Tuning a nanobody against an Ltp family lipoprotein

The target is an Ltp family lipoprotein from Bacillota.

Target sequence: MQEKALHDDSVSVEYINALIKGIEYAKEMNMSKQRVYDQLSSDYGEQFSQDAAAWAVAHMSDIDWNANALAKAKFYRDDMHMSNNRVYQQLTSDYGERFTKEEADYAMAHIDSAD

Starting nanobody, numbered sequentially along the chain: AVQLQASGGGFVQPGGSLRLSCAASGFPFSSYVMGWFRQAPGKEREFVSSISSSGRLTNYADSVKGRFTISRDNSKNTVYLQMNSLRAEDTATYYCAKGFASLLPEDFDYWGQGTQVTVSS

Computed backbone of the complex, before any changes:
Amino acid sequence: MQEKALHDDSVSVEYINALIKGIEYAKEMNMSKQRVYDQLSSDYGEQFSQDAAAWAVAHMSDIDWNANALAKAKFYRDDMHMSNNRVYQQLTSDYGERFTKEEADYAMAHIDSAD
Amino acid sequence: AVQLQASGGGFVQPGGSLRLSCAASGFPFSSYVMGWFRQAPGKEREFVSSISSSGRLTNYADSVKGRFTISRDNSKNTVYLQMNSLRAEDTATYYCAKGFASLLPEDFDYWGQGTQVTVSS
Repeated sequence: MQEKALHDDSVSVEYINALIKGIEYAKEMNMSKQRVYDQLSSDYGEQFSQDAAAWAVAHMSDIDWNANALAKAKFYRDDMHMSNNRVYQQLTSDYGERFTKEEADYAMAHIDSAD
Repeated sequence: AVQLQASGGGFVQPGGSLRLSCAASGFPFSSYVMGWFRQAPGKEREFVSSISSSGRLTNYADSVKGRFTISRDNSKNTVYLQMNSLRAEDTATYYCAKGFASLLPEDFDYWGQGTQVTVSS
């Protein structure tokens, strides 16, 4: 899906560029899907149209959102010294990372993994 | 304690250049997003620019795109703002800021001491 979308001649350049930039943000900054959308569409961000940003995040099938949530969880616990409950809140809050419940559950279940 | 010390402000003529620096301490600088905000008298604080922890991703307010460049040196715990083609409307107190979740202004929650930039003929 992601790779097919990147080579789809029927999709506008703006949509393809939003997908390329979205992949960069997700990989570089361990963002949630919603935070990538925010970064792509914000007037203070990349300023892609809302339609392009929504399409882009829907086609980021190669991004491991669970791994992103886990990386963020480890940072909040280990570098910011948050309790497990506060880490979960930071992961799921609309004012935090905005990961889904499923992604945050995965992160907390794996937070002690040796990696 | 977290400290952000902005410096390099001053008086400059329109069209001139200044380089701001912000020395950081009290937190693992290389893991955080850094940014610059500014505030003119009687106005709200305004986003200027931000940079990812690695320095590979940057973000700019429309009013400064093409004129300002944010950069960082993680070995010196320092973030910079190169300001070129300065205009009177760039006159403000400039603050560096610390964030984490994204490069967007709503994700910054700590601001340091400001440095004054005055652009006047």

Every structure described here is a computed model of the two proteins together, and every binding outcome is a prediction rather than a measurement.

Q: What does L57V, in the nanobody's CDR2 loop, do?

A: Predicted affinity is far lower than for the starting design, which remains our baseline. The binder's L57 rests against Y25, E28 and M29 on a target helix. With valine, the model cannot place the nanobody reliably, so there are no new contacts to trust. Valine is also hydrophobic, but it is shorter and may not reach across this patch.

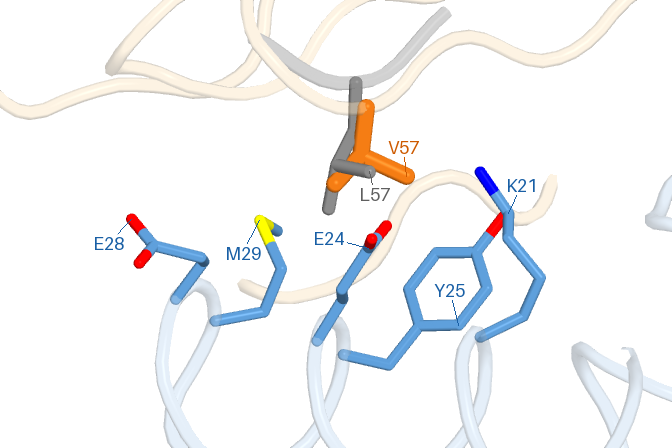
L57V near target Y25, E28 and M29, with the old side chain in gray, the new one in orange and target residues in blue. Throughout, dashed lines are the polar contacts of just the one model drawn; the text goes by what most predictions agree on, which may be fewer bonds.

Q: How does S54H, also in CDR2, fare?

A: It ranks worse, so serine stays. The binder's S54 makes a hydrogen bond to target E28, whereas histidine only grazes that glutamate. Elsewhere, binder Y32 loses its contact with target M80. The bulkier ring seems to give up a useful polar interaction and may shift the fit beyond its own loop.

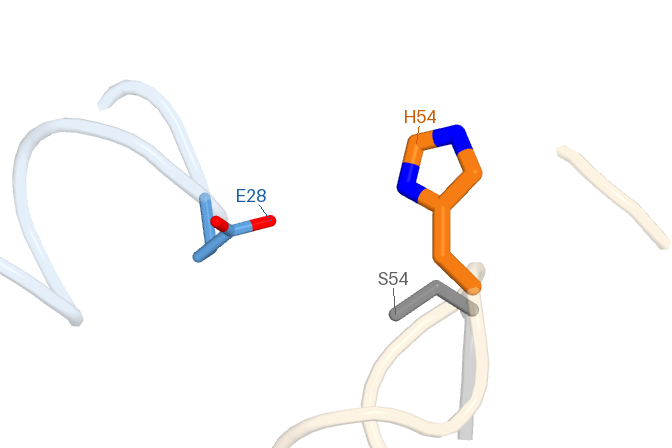
S54H beside target E28.

Q: What happens with S52R in the same loop?

A: Predicted affinity decreases sharply, and the baseline is unchanged. The binder's small S52 sits against target M29, while the arginine variant has no dependable binding arrangement. A long, charged side chain is probably hard to accommodate where a serine already meets the hydrophobic methionine.

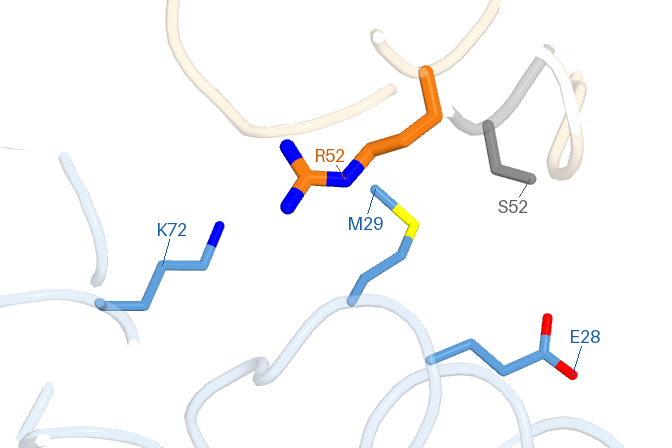
S52R with target E28, M29 and K72.

Q: Over in CDR3, what is the effect of F100P?

A: The substitution is expected to hurt badly and is dropped. The binder's F100 lies against target K72, F75, Y76 and M80, whose rings and hydrocarbon stretches suit an aromatic partner. The proline variant gives no convincing complex. Proline both removes the aromatic ring and restricts the backbone, and this trial cannot separate the two effects.

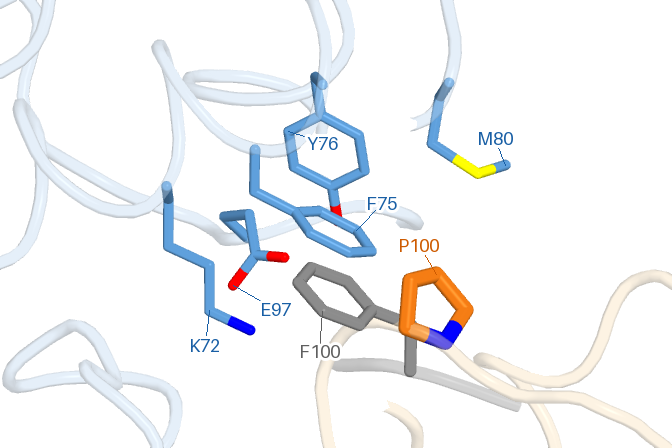
F100P among target K72, F75, Y76 and M80.

Q: Back in CDR2, how does S54R compare with the baseline?

A: Predicted affinity is about the same, and serine is retained. Arginine replaces the hydrogen bond to target E28 with a salt bridge and also lies along that side chain. Unlike histidine, it keeps a polar link to the glutamate, which may be why it is tolerated. Any gain from pairing charges could be offset by the cost of ordering a flexible side chain and shedding water.

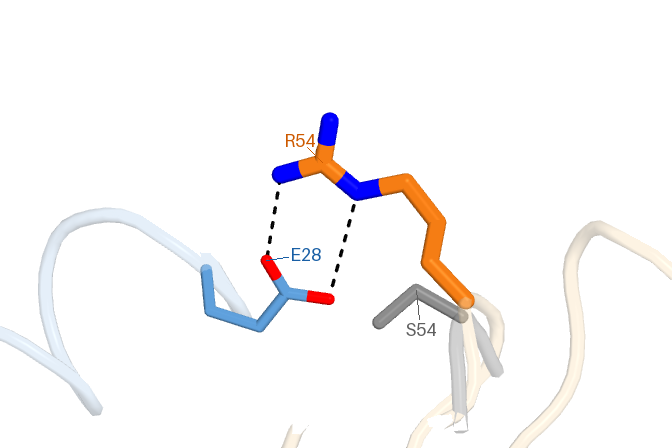
S54R next to target E28.

Q: What about S102W in CDR3?

A: It ranks far worse and is set aside. The binder's S102 only brushes target M29, M31 and Q39, yet with tryptophan the model finds no reliable way to dock the nanobody. Light contact need not mean spare room, and the large ring probably crowds the space between loop and target.

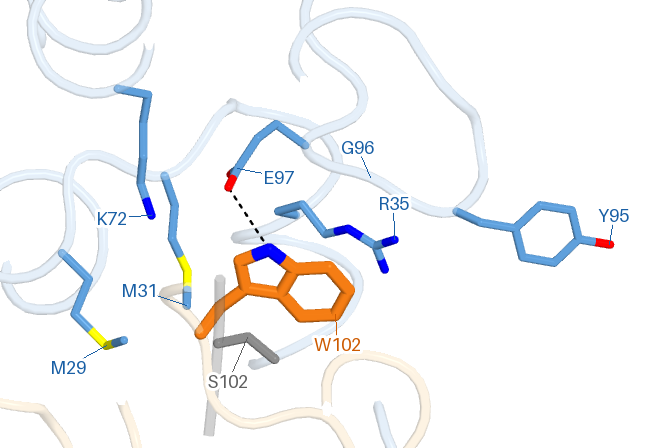
S102W with target M29, M31, R35, K72 and E97.

Q: How does the neighboring substitution L103I turn out?

A: Predicted affinity is much lower, so leucine stays. The binder's L103 nestles against target Y25 and M29 while its backbone forms a hydrogen bond with target Q39. The placement of the isoleucine variant is uncertain. Isoleucine has the same atoms as leucine but branches closer to the backbone, which could disturb both the hydrophobic fit and that hydrogen bond.

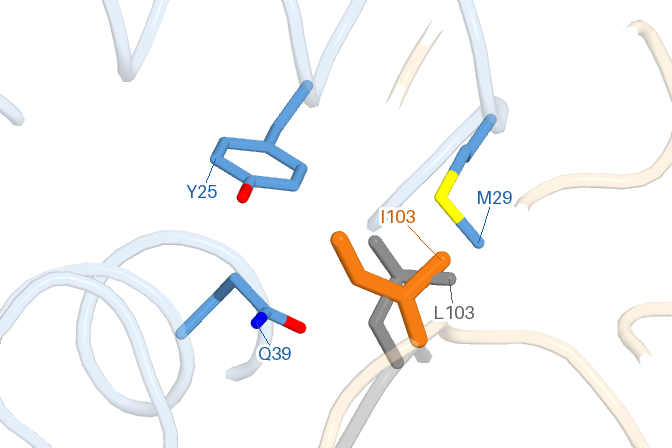
L103I, overlaid on the baseline's pose, with target Y25, M29 and Q39.

Q: What comes of A101N, also in CDR3?

A: Predicted affinity decreases, and alanine is kept. The binder's A101 makes only glancing contact with target M29, M31, K72 and E97. Asparagine gains a hydrogen bond to target Y76, but binder Y32 loses touch with target M80. Fitting the larger polar group may cost more than the new bond returns.

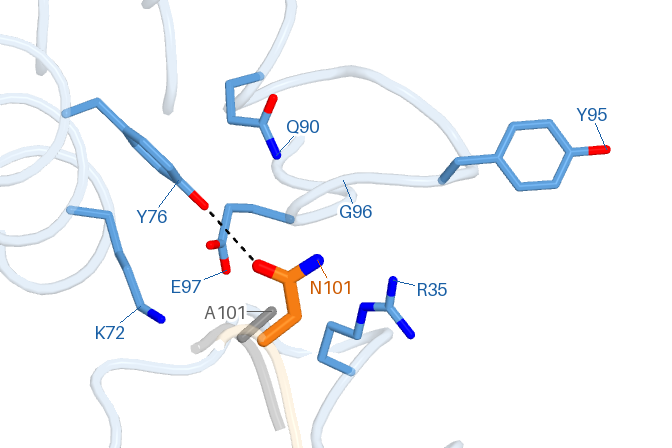
A101N with target K72, Y76, Q90 and E97.

Q: Returning to position 57 in CDR2, what does L57F do?

A: It is expected to hurt a great deal, leaving the baseline as it is. Leucine's contacts with target Y25, E28 and M29 give way to a complex too uncertain to interpret. Since both the smaller valine and the larger phenylalanine fare poorly, this patch appears to call for leucine's shape as well as its hydrophobicity.

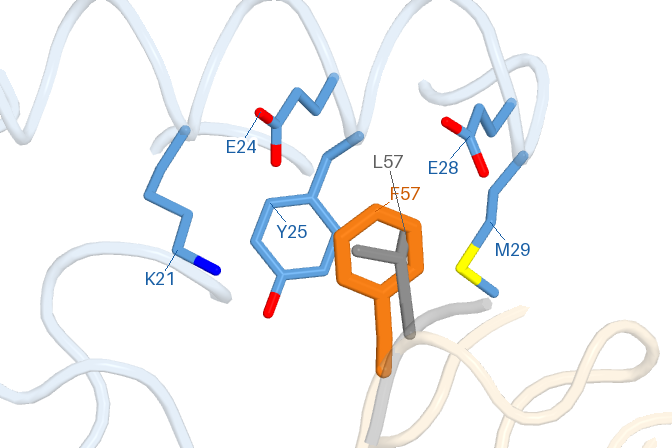
L57F beside target E24, Y25, E28 and M29.

Q: And N59M, further along CDR2?

A: This variant ranks worse and is not carried forward. The binder's N59 forms a hydrogen bond with the backbone of Y44 in a target loop. Methionine instead leans on target G45 and E46. It lacks asparagine's amide group, and the new contacts apparently do not make up for the lost bond.

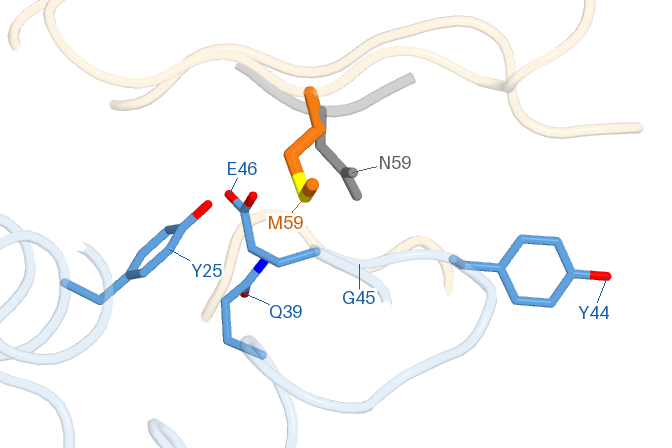
N59M near target Y44, G45 and E46.

Q: What is the result of L104K in CDR3?

A: Predicted affinity decreases steeply, so leucine remains. The binder's L104 fits against target D38, Q39, S42 and Y44, where a helix gives way to a loop. Lysine might seem a natural partner for that aspartate, but the variant yields no trustworthy bound structure. The site may depend more on a branched, nonpolar side chain filling it than on charge pairing.

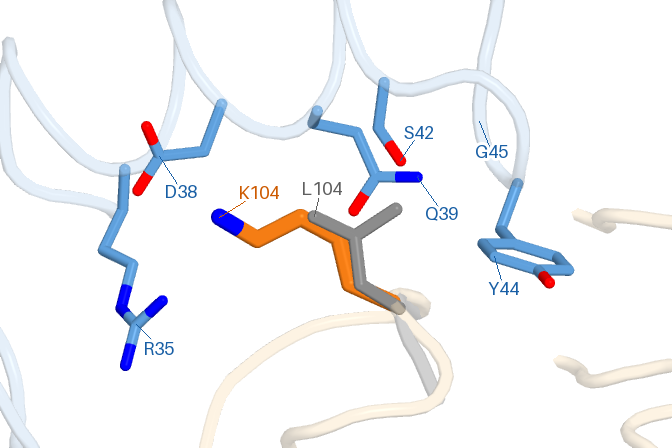
L104K, superimposed on the baseline's pose, with target D38, Q39, S42 and Y44.

Q: How does S102N, in the same loop, perform?

A: It ranks far below the baseline, and serine stays. The light contacts of binder S102 with target M29, M31 and Q39 cannot be compared with new ones, because the model does not settle on a complex. Asparagine is polar and much smaller than tryptophan, so the two results together suggest that this position has little room, or that serine helps shape the loop.

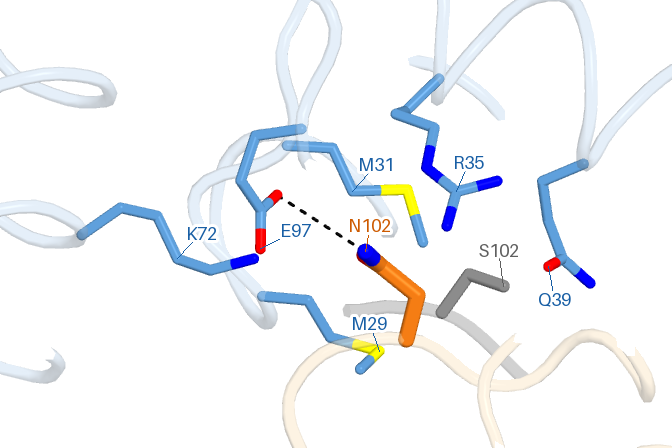
S102N with target M29, M31, R35 and Q39.

Q: What does D107E, toward the end of CDR3, change?

A: Predicted affinity is far lower, and aspartate is retained. The binder's D107 forms a salt bridge with target R35, and glutamate forms one too, so the contacts do not explain the drop. The extra methylene might strain the local geometry, but that is only a guess.

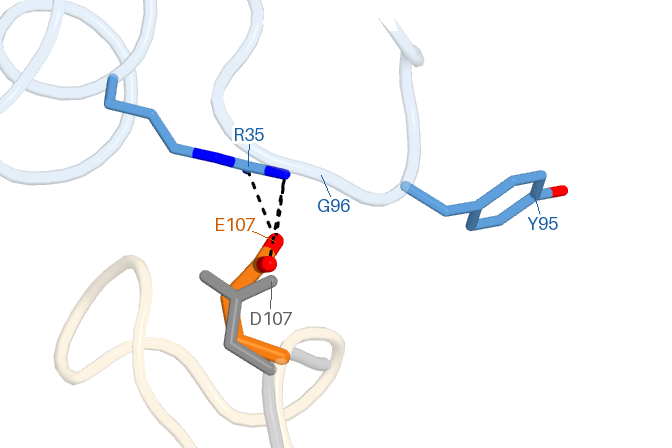
D107E with target R35, Y95 and G96.

Q: Where does L104V, also in CDR3, land?

A: It is expected to hurt severely and is discarded. Leucine spans target D38, Q39, S42 and Y44, whereas the valine variant cannot be positioned with any certainty. Valine is uncharged, so the charge of lysine cannot account for both losses at this position. A need for leucine's reach and shape would fit both.

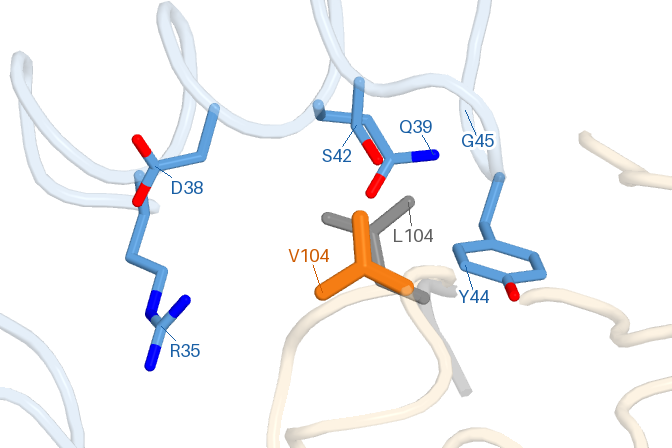
L104V near target D38, Q39, S42 and Y44.

Q: In CDR1, what happens with S31R?

A: Predicted affinity increases, and this variant becomes the baseline. The binder's S31 touches target F75. Arginine keeps that contact and extends to target D79, lying against it and forming a salt bridge. The likely benefit is a long, positive side chain reaching an acidic residue that serine leaves unused.

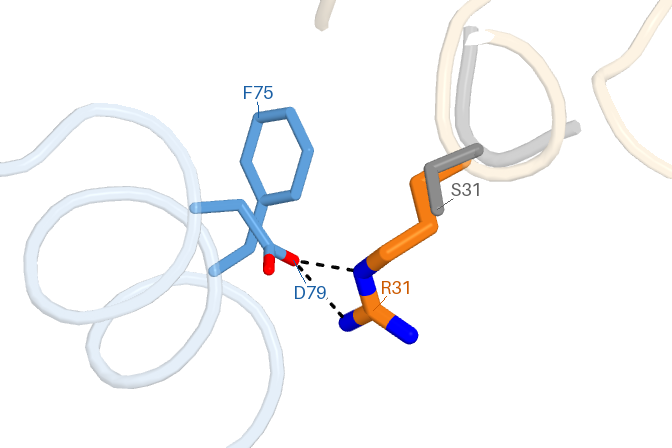
S31R with target F75 and D79.

Q: With S31R in place, what does the adjacent substitution Y32F do?

A: It ranks better than that baseline and is carried forward. In the S31R design, binder Y32 rests on target F75, without the contact to target M80 seen at the start. Phenylalanine meets target F75, D79 and M80. Removing the hydroxyl may let the ring settle more closely against this partly hydrophobic helix surface without burying a polar group.

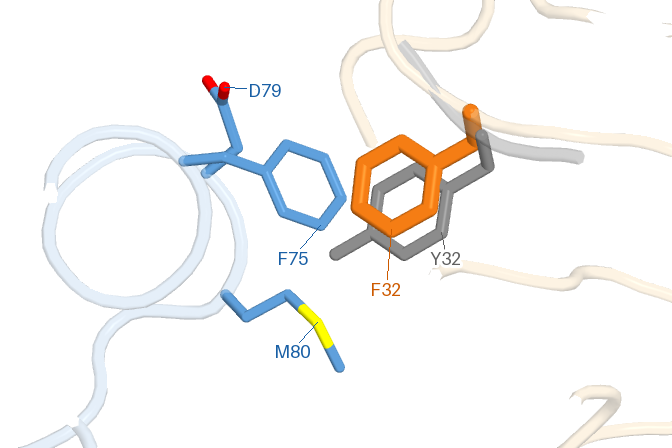
Y32F with target F75, D79 and M80.

The best design overall combines S31R and Y32F, and its predicted affinity is far higher than that of the starting nanobody. Its interface is modeled with confidence.

Final sequence: AVQLQASGGGFVQPGGSLRLSCAASGFPFSRFVMGWFRQAPGKEREFVSSISSSGRLTNYADSVKGRFTISRDNSKNTVYLQMNSLRAEDTATYYCAKGFASLLPEDFDYWGQGTQVTVSS

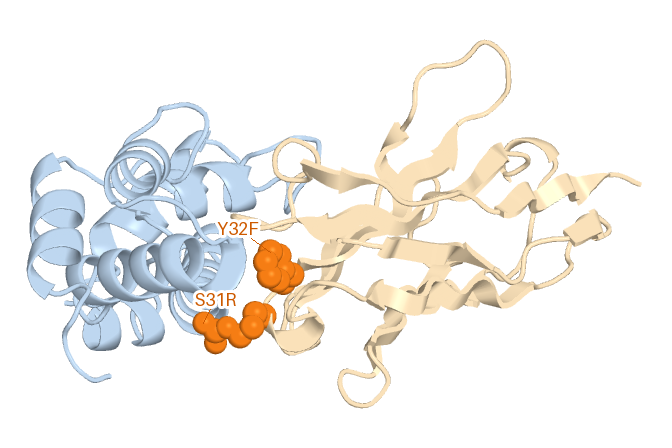
The whole final complex, with the target in pale blue, the binder in pale orange and the side chains changed by S31R and Y32F as orange spheres.

In this model, binder R31 keeps its salt bridge to target D79 but no longer rests on target F75. Unchanged residues gain contacts too. Binder P28 meets target D79, the backbones of binder F100 and A101 form hydrogen bonds with target K72, and binder S102 and E106 join D107 in engaging target R35. No trial isolates what these additions contribute.

Against this target, the predictions favor closely fitted hydrophobic side chains. These are leucines at binder positions 57 and 103 for target Y25 and M29, another leucine at 104 for the surface around target Q39 and Y44, and phenylalanine at 100 for target F75 and Y76, though only proline is tried in its place. In CDR1, they favor arginine at 31 to pair with target D79 and phenylalanine at 32 to cover target F75 and M80.

Among the polar contacts, the predictions favor serine or arginine at binder position 54 for target E28, asparagine at 59 for the backbone of target Y44, and aspartate at 107 for target R35. They argue against enlarging the binder's small S52, A101 and S102, and against trading a hydrogen bond for a nonspecific contact. They also warn against assuming that a conservative substitution is safe: leucine to valine, leucine to isoleucine and aspartate to glutamate are each expected to hurt greatly where they are tried.